# Antibody Fv variants against archaeal NusA

The target was the probable transcription termination protein NusA from Archaea, possibly a single domain of it. The site was an arginine-rich helix and strand, bordered by nonpolar patches. All structures and binding outcomes were computed, not measured.

Target: MRKVVLDTKTMQTIALFEKQTRAAIKDCIVTDDQVVFIVEEGEIAKAIGKGGSNVRELERRLRKRIRVIEFSPTLERFVLNVISPLEVKSIRVDGDKVFLDAKDLKTRGLLIGRGASNLRFFESIIKRYYPIEELRVS

Starting Fv: VH: EVQLVQSGAEVKKPGASVKVSCKASGYFFFDYQIHWVRQAPGQGLEWIGGIEPRYGVPVYRRKFQGRVTMTADTSTSTVYMELSSLRSEDTAVYYCARILFDGSNPVWGQGTLVTVSS VL: DVQVTQSPSSLSASVGDRVTITCRSSQSVLDEDGGNYLSWYLHKPGKAPQLLIYEASKRASGVPDRFSGSGSGTDFTLTISSLQPEDFATYYCMQNLEYPWTFGQGTKVEIK

Computed backbone of the complex, before any changes:
């Protein structure tokens, strides 16, 4: 039997987001220290709001870091959206693996993070929509 | 180790502007707000405003609205606070701080003395 | 805006004394999540402010047990159970429930 349990916290968070932003939300991930909103393509500006007003209010209400990621129907663009504002020189897709060529050594370190925590986080978001095996930083 | 390092002391004339920098290191700059707090001589602490650096979203105390601008440069992990139309009352030590939403685990810059005198 | 007011403005005490400082907010700082977003800071001249207590009663990392916070809604108390020489400072409460974040006017603790 499949476990389809809608987390009450997540449902309440989605409702707050929709009420505050009126943006089309695709997904919501609530963790201990942040909330990630994945919005439909073209909805990022509405989600952020004029002068960042929506992000500011969401942070106030939720008391957590807010991250808004725009969905893209192309893998490469979605990867760029997920890692934003970190910059890469290129993205190479080889089968089920995605390779990021970091701009410099500082950016490489930030993409990976302590104990690869950032890299695994980015990978987990991408895997929700694309059947990749692994995200790597060259 | 998380650090905030501020630019050096400034001496300005009334009517001028000052821009104080706050360079962050040791953490993921984009995930945390930076707040600015000042203390004028003989006065208490006063919150000026804050900025969310990922989206460049500032919030200002009303009394500074129109005179203060906060910006973030993600490429250098630096936040700036610019205060214009300076008055003698703006003489203070200005602090930047990373303060979490629950108020925990703050990291403070060393402070920047701004002196406004004619 | 939420105003916070401290009492007393100053006090003199001896090493070993129990010291109590109060903070009153003009509006409740109790959030829907059940948290009271009221912090206590210690501030010495030439130093950055030092967090003692956050969320009304949670002691910050590295802060000695003699510091405790209590209260809910609009009325809050910082207690120093046994004052030490290094506790000579000015103490501030700050609310961080909503913008603008606001500090109390400060309480100067002087050692006799």
């Amino acid at each position: 039997m499949r476990k389809v349990v809608l987390d009450t916290k997540t449902m309440q968070t989605i409702a707050l987001f929709e009420k505050q932003t009126r943006a089309a939300i695709k997904d919501c991930i609530v963790t201990d220290d942040q909330v990630v909103f994945i919005v439909e393509e073209g909805e990022i500006a509405k989600a952020i709001g004029k002068g960042g007003s929506n992000v500011r209010e969401l942070e106030r209400r939720l008391r957590k870091r807010i991250r808004v990621i725009e969905f893209s129907p192309t893998l490469e663009r979605f990867v760029l959206n997920v890692i934003s504002p970190l910059e890469v020189k290129s993205i190479r897709v080889d089968g089920d693996k995605v390779f990021l060529d970091a701009k410099d050594l500082k950016t490489r370190g930030l993409l990976i993070g302590r104990g690869a925590s950032n890299l695994r986080f980015f990978e987990s978001i991408i895997k929700r929509y694309y059947p990749i095996e692994e995200l790597r930083v060259s | 180790e998380v650090q905030l390092v501020q630019s050096g002391a400034e001496v300005k004339k009334p009517g001028a502007s000052v821009k104080v920098s706050c360079k962050a290191s040791g953490y993921f700059f984009f995930d945390y707000q930076i707040h600015w707090v000042r203390q004028a001589p003989g006065q208490g602490l006063e919150w000026i405003g804050g900025i969310e650096p990922r989206y460049g979203v500032p919030v200002y105390r009303r009394k500074f609205q129109g005179r203060v601008t906060m910006t973030a440069d993600t490429s250098t992990s630096t936040v700036y606070m610019e205060l214009s139309s300076l008055r003698s009352e703006d003489t203070a030590v200005y602090y930047c701080a990373r303060i979490l939403f629950d108020g925990s685990n703050p990291v403070w810059g060393q402070g920047t003395l701004v002196t406004v005198s004619s | 805006d939420v105003q916070v007011t401290q009492s007393p403005s100053s006090l003199s005490a001896s090493v070993g004394d129990r010291v109590t400082i109060t903070c009153r907010s003009s509006q409740s700082v109790l959030d829907e999540d059940g948290g009271n977003y009221l912090s206590w800071y210690l501030h010495k001249p030439g130093k950055a402010p030092q967090l003692l207590i956050y969320e009304a009663s949670k002691r910050a990392s590295g802060v000695p047990d003699r510091f405790s916070g209590s209260g809910s809604g609009t009325d809050f108390t910082l207690t120093i159970s046994s004052l030490q020489p290094e506790d000579f400072a000015t103490y501030y409460c700050m609310q961080n429930l909503e913008y603008p974040w606001t500090f109390g006017q400060g309480t100067k603790v002087e050692i006799k």

Binder residues are labelled HC (heavy chain) or LC (light chain), and numbering is sequential along each chain. In the starting model, HC F30 lay against target P85 and L86, and HC Y55 against target I48 and V55. HC D31 formed a salt bridge with target R65, while LC D31 and LC E32 paired with target R63 and R61, respectively.

## Round 1: HC E52D + LC G35Y

This pair gave much stronger predicted binding and became the running best. HC E52 had sat near the like-charged target E59, whereas the shorter aspartate paired with target R65. LC Y35 packed against target R63, where glycine had made no steady contact. Charge relief, added packing or both may have contributed.

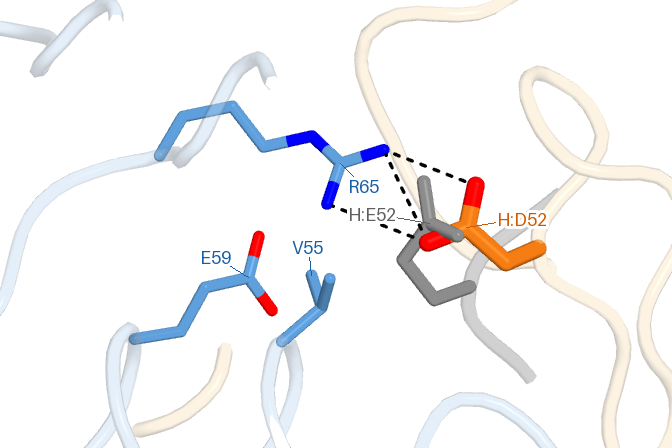
HC E52D is shown with target V55, E59 and R65, with the old side chain gray, the new one orange and the target residues blue. Each close-up shows one of several predicted models, with close polar atoms joined by dashes; the text counts only contacts that most of the models share.

## Round 2: HC D102K + LC L97K

The variant was a poorer predicted binder and was set aside. HC D102 lost its salt bridge to target R63, and LC K97 put a positive charge beside that arginine, replacing leucine's contact with target R60. The pose shifted, plausibly through repulsion.

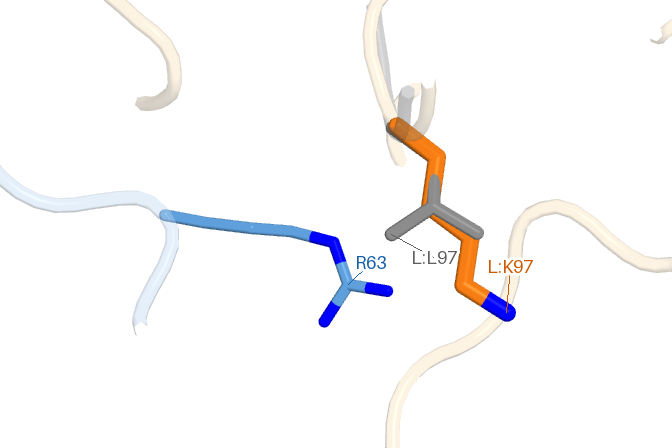
LC L97K is shown with target R63, with the previous binder overlaid on the new pose.

## Round 3: HC Y32L + LC Y37R

Predicted affinity was lower, and neither replacement was kept. HC L32 made fuller contact with target R65 than tyrosine had. However, LC R37 gave up a hydrogen bond to target R63 and brought like charge close to target R60 and R63, a likely cost.

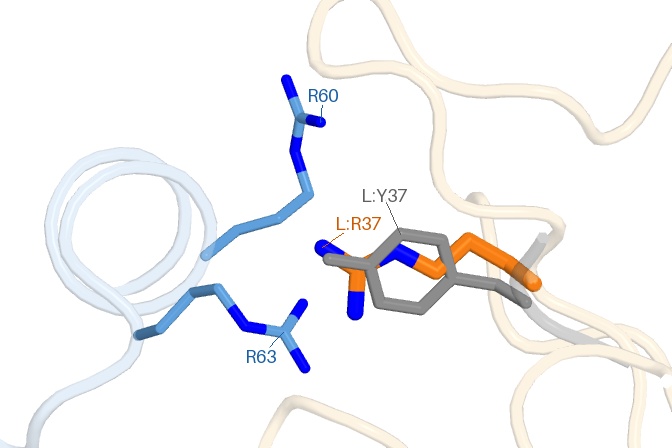
LC Y37R is shown with target R60 and R63.

## Round 4: HC D31R

This replacement was predicted to be very harmful and was dropped. The backbone hydrogen bond to target R65 survived, but a salt bridge with target R67 gave way to a positive charge near target R65. This basic strand appeared to favor an acidic partner.

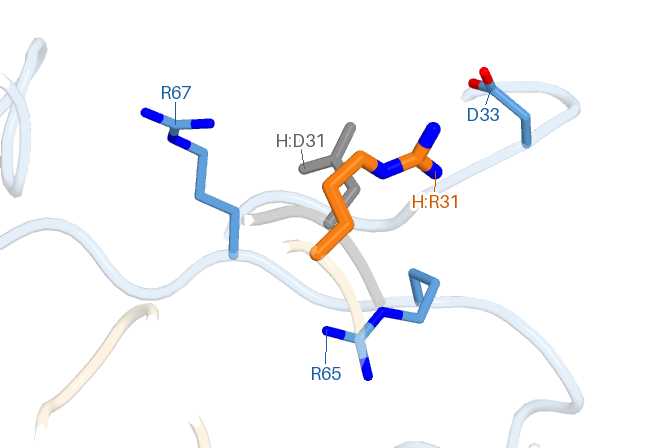
HC D31R is shown with target D33, R65 and R67.

## Round 5: HC F30R + HC P53L

Predicted binding was weaker, so the running best stood. HC R30 still lay against target P85 and L86, but lost a backbone hydrogen bond to target R65 and approached the like-charged target R67. HC L53 only grazed target P85, where proline had no steady contact. Arginine was probably a poor match for this nonpolar patch with a basic rim.

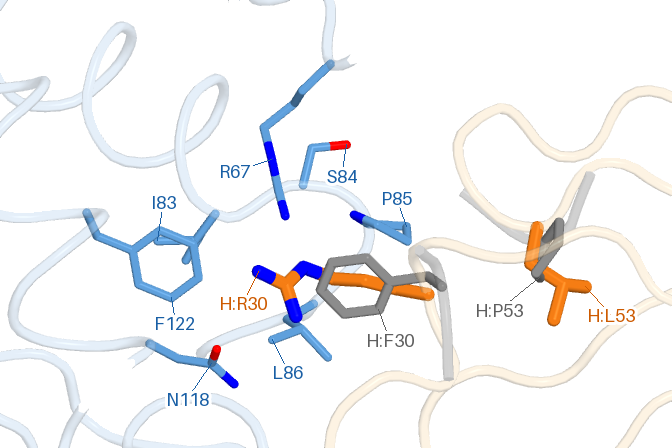
HC F30R + HC P53L is shown with target R67, P85, L86 and F122.

## Round 6: HC F30I + LC E32I

The pair was expected to reduce affinity greatly and was rejected. HC F30 had covered target P85 and L86, and LC E32 had formed salt bridges with target R60 and R61, which isoleucine cannot make. No reliable pose emerged, leaving the new contacts unknown.

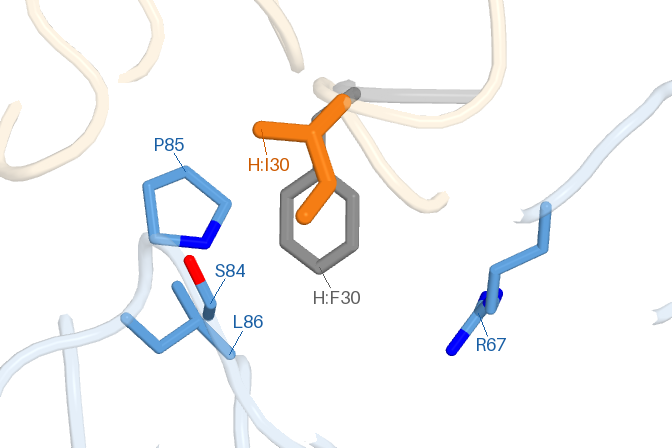
HC F30I is shown with target R67, S84, P85 and L86.

## Round 7: HC Y55H + HC F101Y + LC Y35K

This variant was a far poorer predicted binder and was discarded. HC Y55 had packed against target I48 and V55 and hydrogen-bonded to the target V68 backbone, while HC F101 and LC Y35 had rested on target R63. More polar or positive side chains may have disrupted this packing, but the pose was too uncertain to tell.

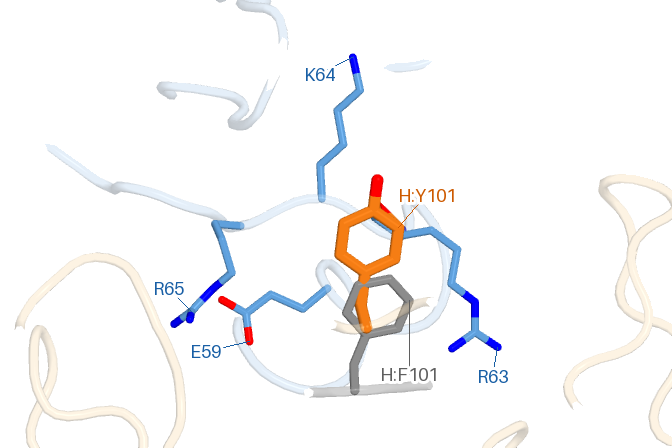
HC F101Y is shown with target E59, R63, K64 and R65.

## Round 8: HC D52Y

The replacement was expected to enhance affinity and joined the running best. Tyrosine gave up the salt bridge to target R65, but packed against target G52, V55 and E59 and hydrogen-bonded to the last. A neutral polar group apparently suited the neighborhood of target E59 better than another acid.

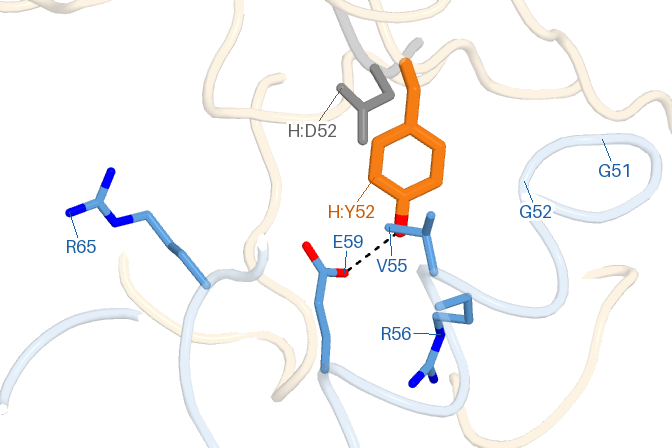
HC D52Y is shown with target G52, V55, E59 and R65.

## Round 9: HC F28N + HC Y52N + LC Y99T

Predicted affinity was higher, and all three replacements were carried forward. HC N28 lost phenylalanine's contacts with target L110 and N118. HC N52 merely brushed target V55, without tyrosine's hydrogen bond, and LC T99 retained packing against target R56. These changes, mostly losses, did not explain the gain.

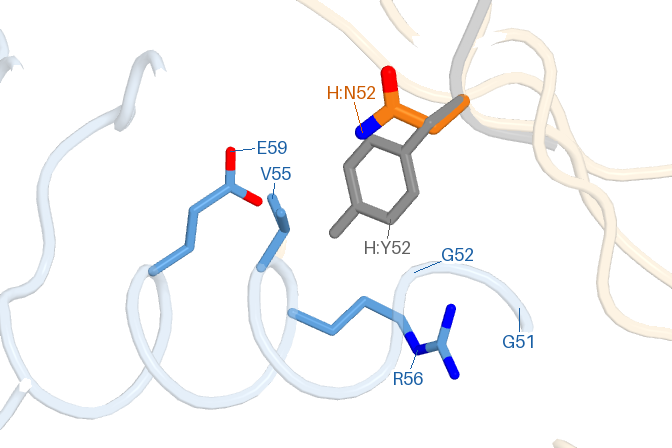
HC Y52N is shown with target G52, V55, R56 and E59.

## Round 10: HC Y55A + HC P58N + HC F101L

Predicted binding was much weaker, and the set was dropped. It removed the rings lying against target I48, V55 and R63, along with a proline that had only skimmed target G51. The binder could not be placed reliably, so lost aromatic packing remained a tentative explanation.

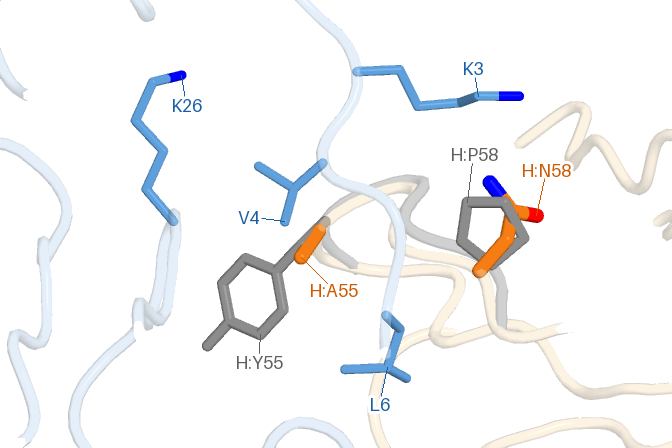
HC Y55A + HC P58N is shown with target K3, V4, L6 and K26, with the previous binder overlaid on the new pose.

## Round 11: HC R54W

This replacement was predicted to be harmful and was not retained. HC R54 had packed against target R67 despite their like charges. Tryptophan kept that contact, removed the charge and also reached target S84 and P85, so the contacts did not account for the result.

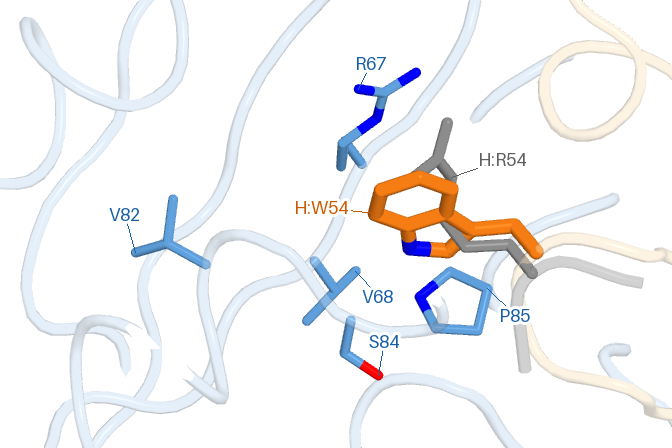
HC R54W is shown with target R67, S84 and P85.

## Round 12: LC E32D

Predicted affinity was lower, so glutamate stayed. LC E32 had paired with target R60 and R61, whereas aspartate reached only the latter. Neighboring LC D33 also lost its salt bridge to target R61. With charge unchanged, side-chain length was the likely cause.

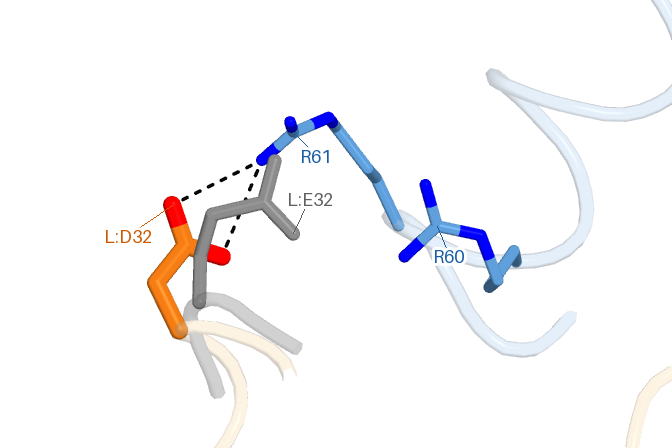
LC E32D is shown with target R60 and R61.

## Round 13: HC V57L + LC D33T + LC Y35L

The combination was a much poorer predicted binder and was set aside. HC L57 kept valine's contact with target G51 but lost target I48, and LC T33 forfeited the salt bridge to target R61. LC L35 still touched target R63, though without a ring to lay against the arginine. Any of these could have contributed.

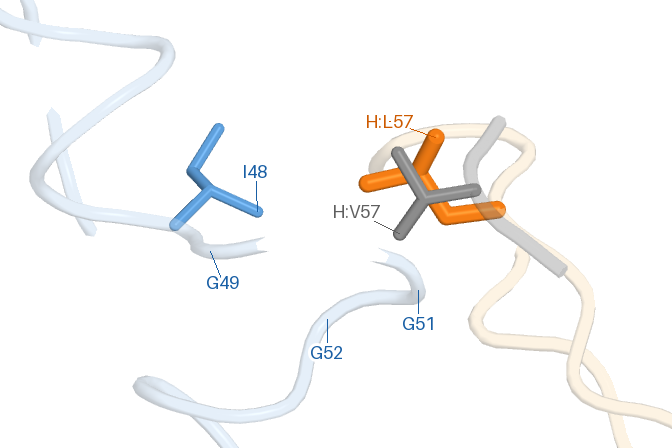
HC V57L is shown with target I48, G49, G51 and G52.

## Round 14: HC Q33V + HC Y55L + LC Y37D

These replacements were expected to reduce affinity sharply and were rejected. The original side chains had hydrogen-bonded to target E59, the target V68 backbone and target R63, respectively. Valine and leucine side chains cannot form such bonds, but there was no dependable pose from which to read new contacts.

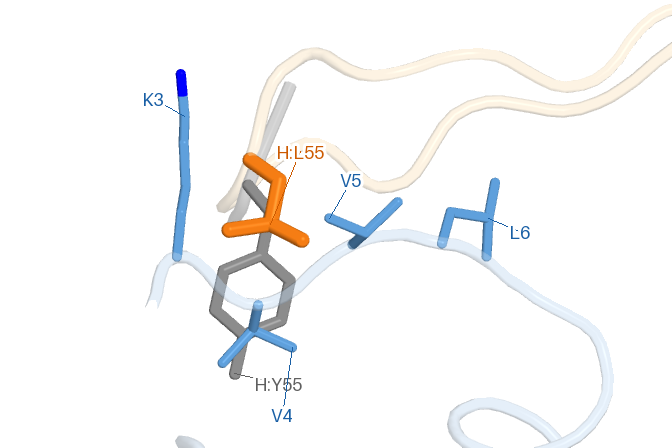
HC Y55L is shown with target K3, V4, V5 and L6, with the previous binder overlaid on the new pose.

## Round 15: HC F30L + HC Q33E + HC N52Y

Predicted binding was about the same, and the running best was retained. HC L30 preserved packing against target P85 and L86. HC E33 traded a hydrogen bond to target E59 for a salt bridge with target R56. HC Y52 packed more fully than asparagine, against target G52, V55 and R56, and hydrogen-bonded to target E59. The replacements may have been individually harmless or may have offset one another.

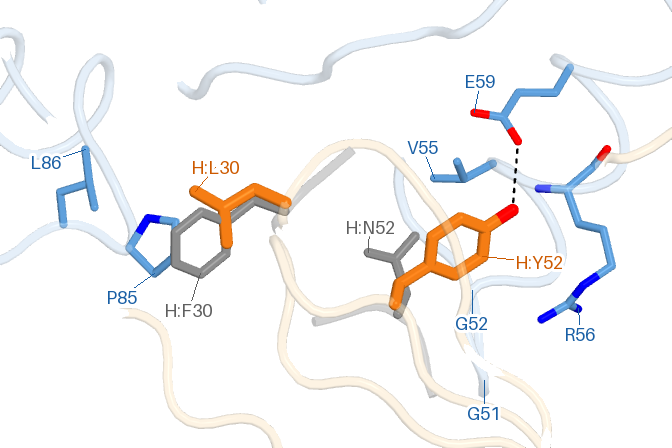
HC N52Y + HC F30L is shown with target G52, V55, R56, E59, P85 and L86.

## Final design and target preferences

The best design came from round 9. It differed from the start by HC F28N + HC E52N + LC G35Y + LC Y99T and had much stronger predicted binding, with a confidently modelled interface.

Final Fv: VH: EVQLVQSGAEVKKPGASVKVSCKASGYNFFDYQIHWVRQAPGQGLEWIGGINPRYGVPVYRRKFQGRVTMTADTSTSTVYMELSSLRSEDTAVYYCARILFDGSNPVWGQGTLVTVSS VL: DVQVTQSPSSLSASVGDRVTITCRSSQSVLDEDGYNYLSWYLHKPGKAPQLLIYEASKRASGVPDRFSGSGSGTDFTLTISSLQPEDFATYYCMQNLETPWTFGQGTKVEIK

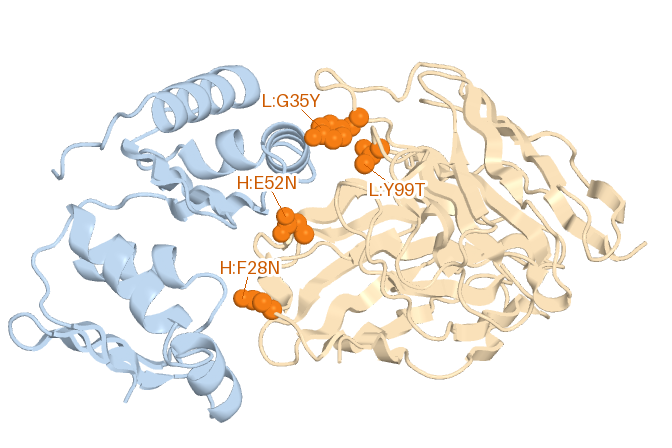
The final complex is shown with the target pale blue, the binder pale orange and side chains that differ from the start as orange spheres.

The predictions favored acids facing the target's arginines: HC D31 at target R65 or R67, LC D31, E32 and D33 at target R60 and R61, and HC D102 and LC E55 at target R63. Single replacements supported aspartate over arginine at HC 31 and the reach of glutamate at LC 32.

They also favored keeping aromatic side chains, with HC Y55 against target I48 and V55, and HC F101, LC Y35 and LC Y37 around target R63, although these were changed only in combinations. Target P85 and L86 accepted phenylalanine or leucine at HC 30. Near target E59, the best predicted binders carried neutral tyrosine or asparagine at HC 52.

The predictions disfavored adding positive charge beside the arginines, shortening or removing the LC loop acids, and stripping the central rings. Removing a like charge was not always helpful, however, since HC R54 was preferred to tryptophan.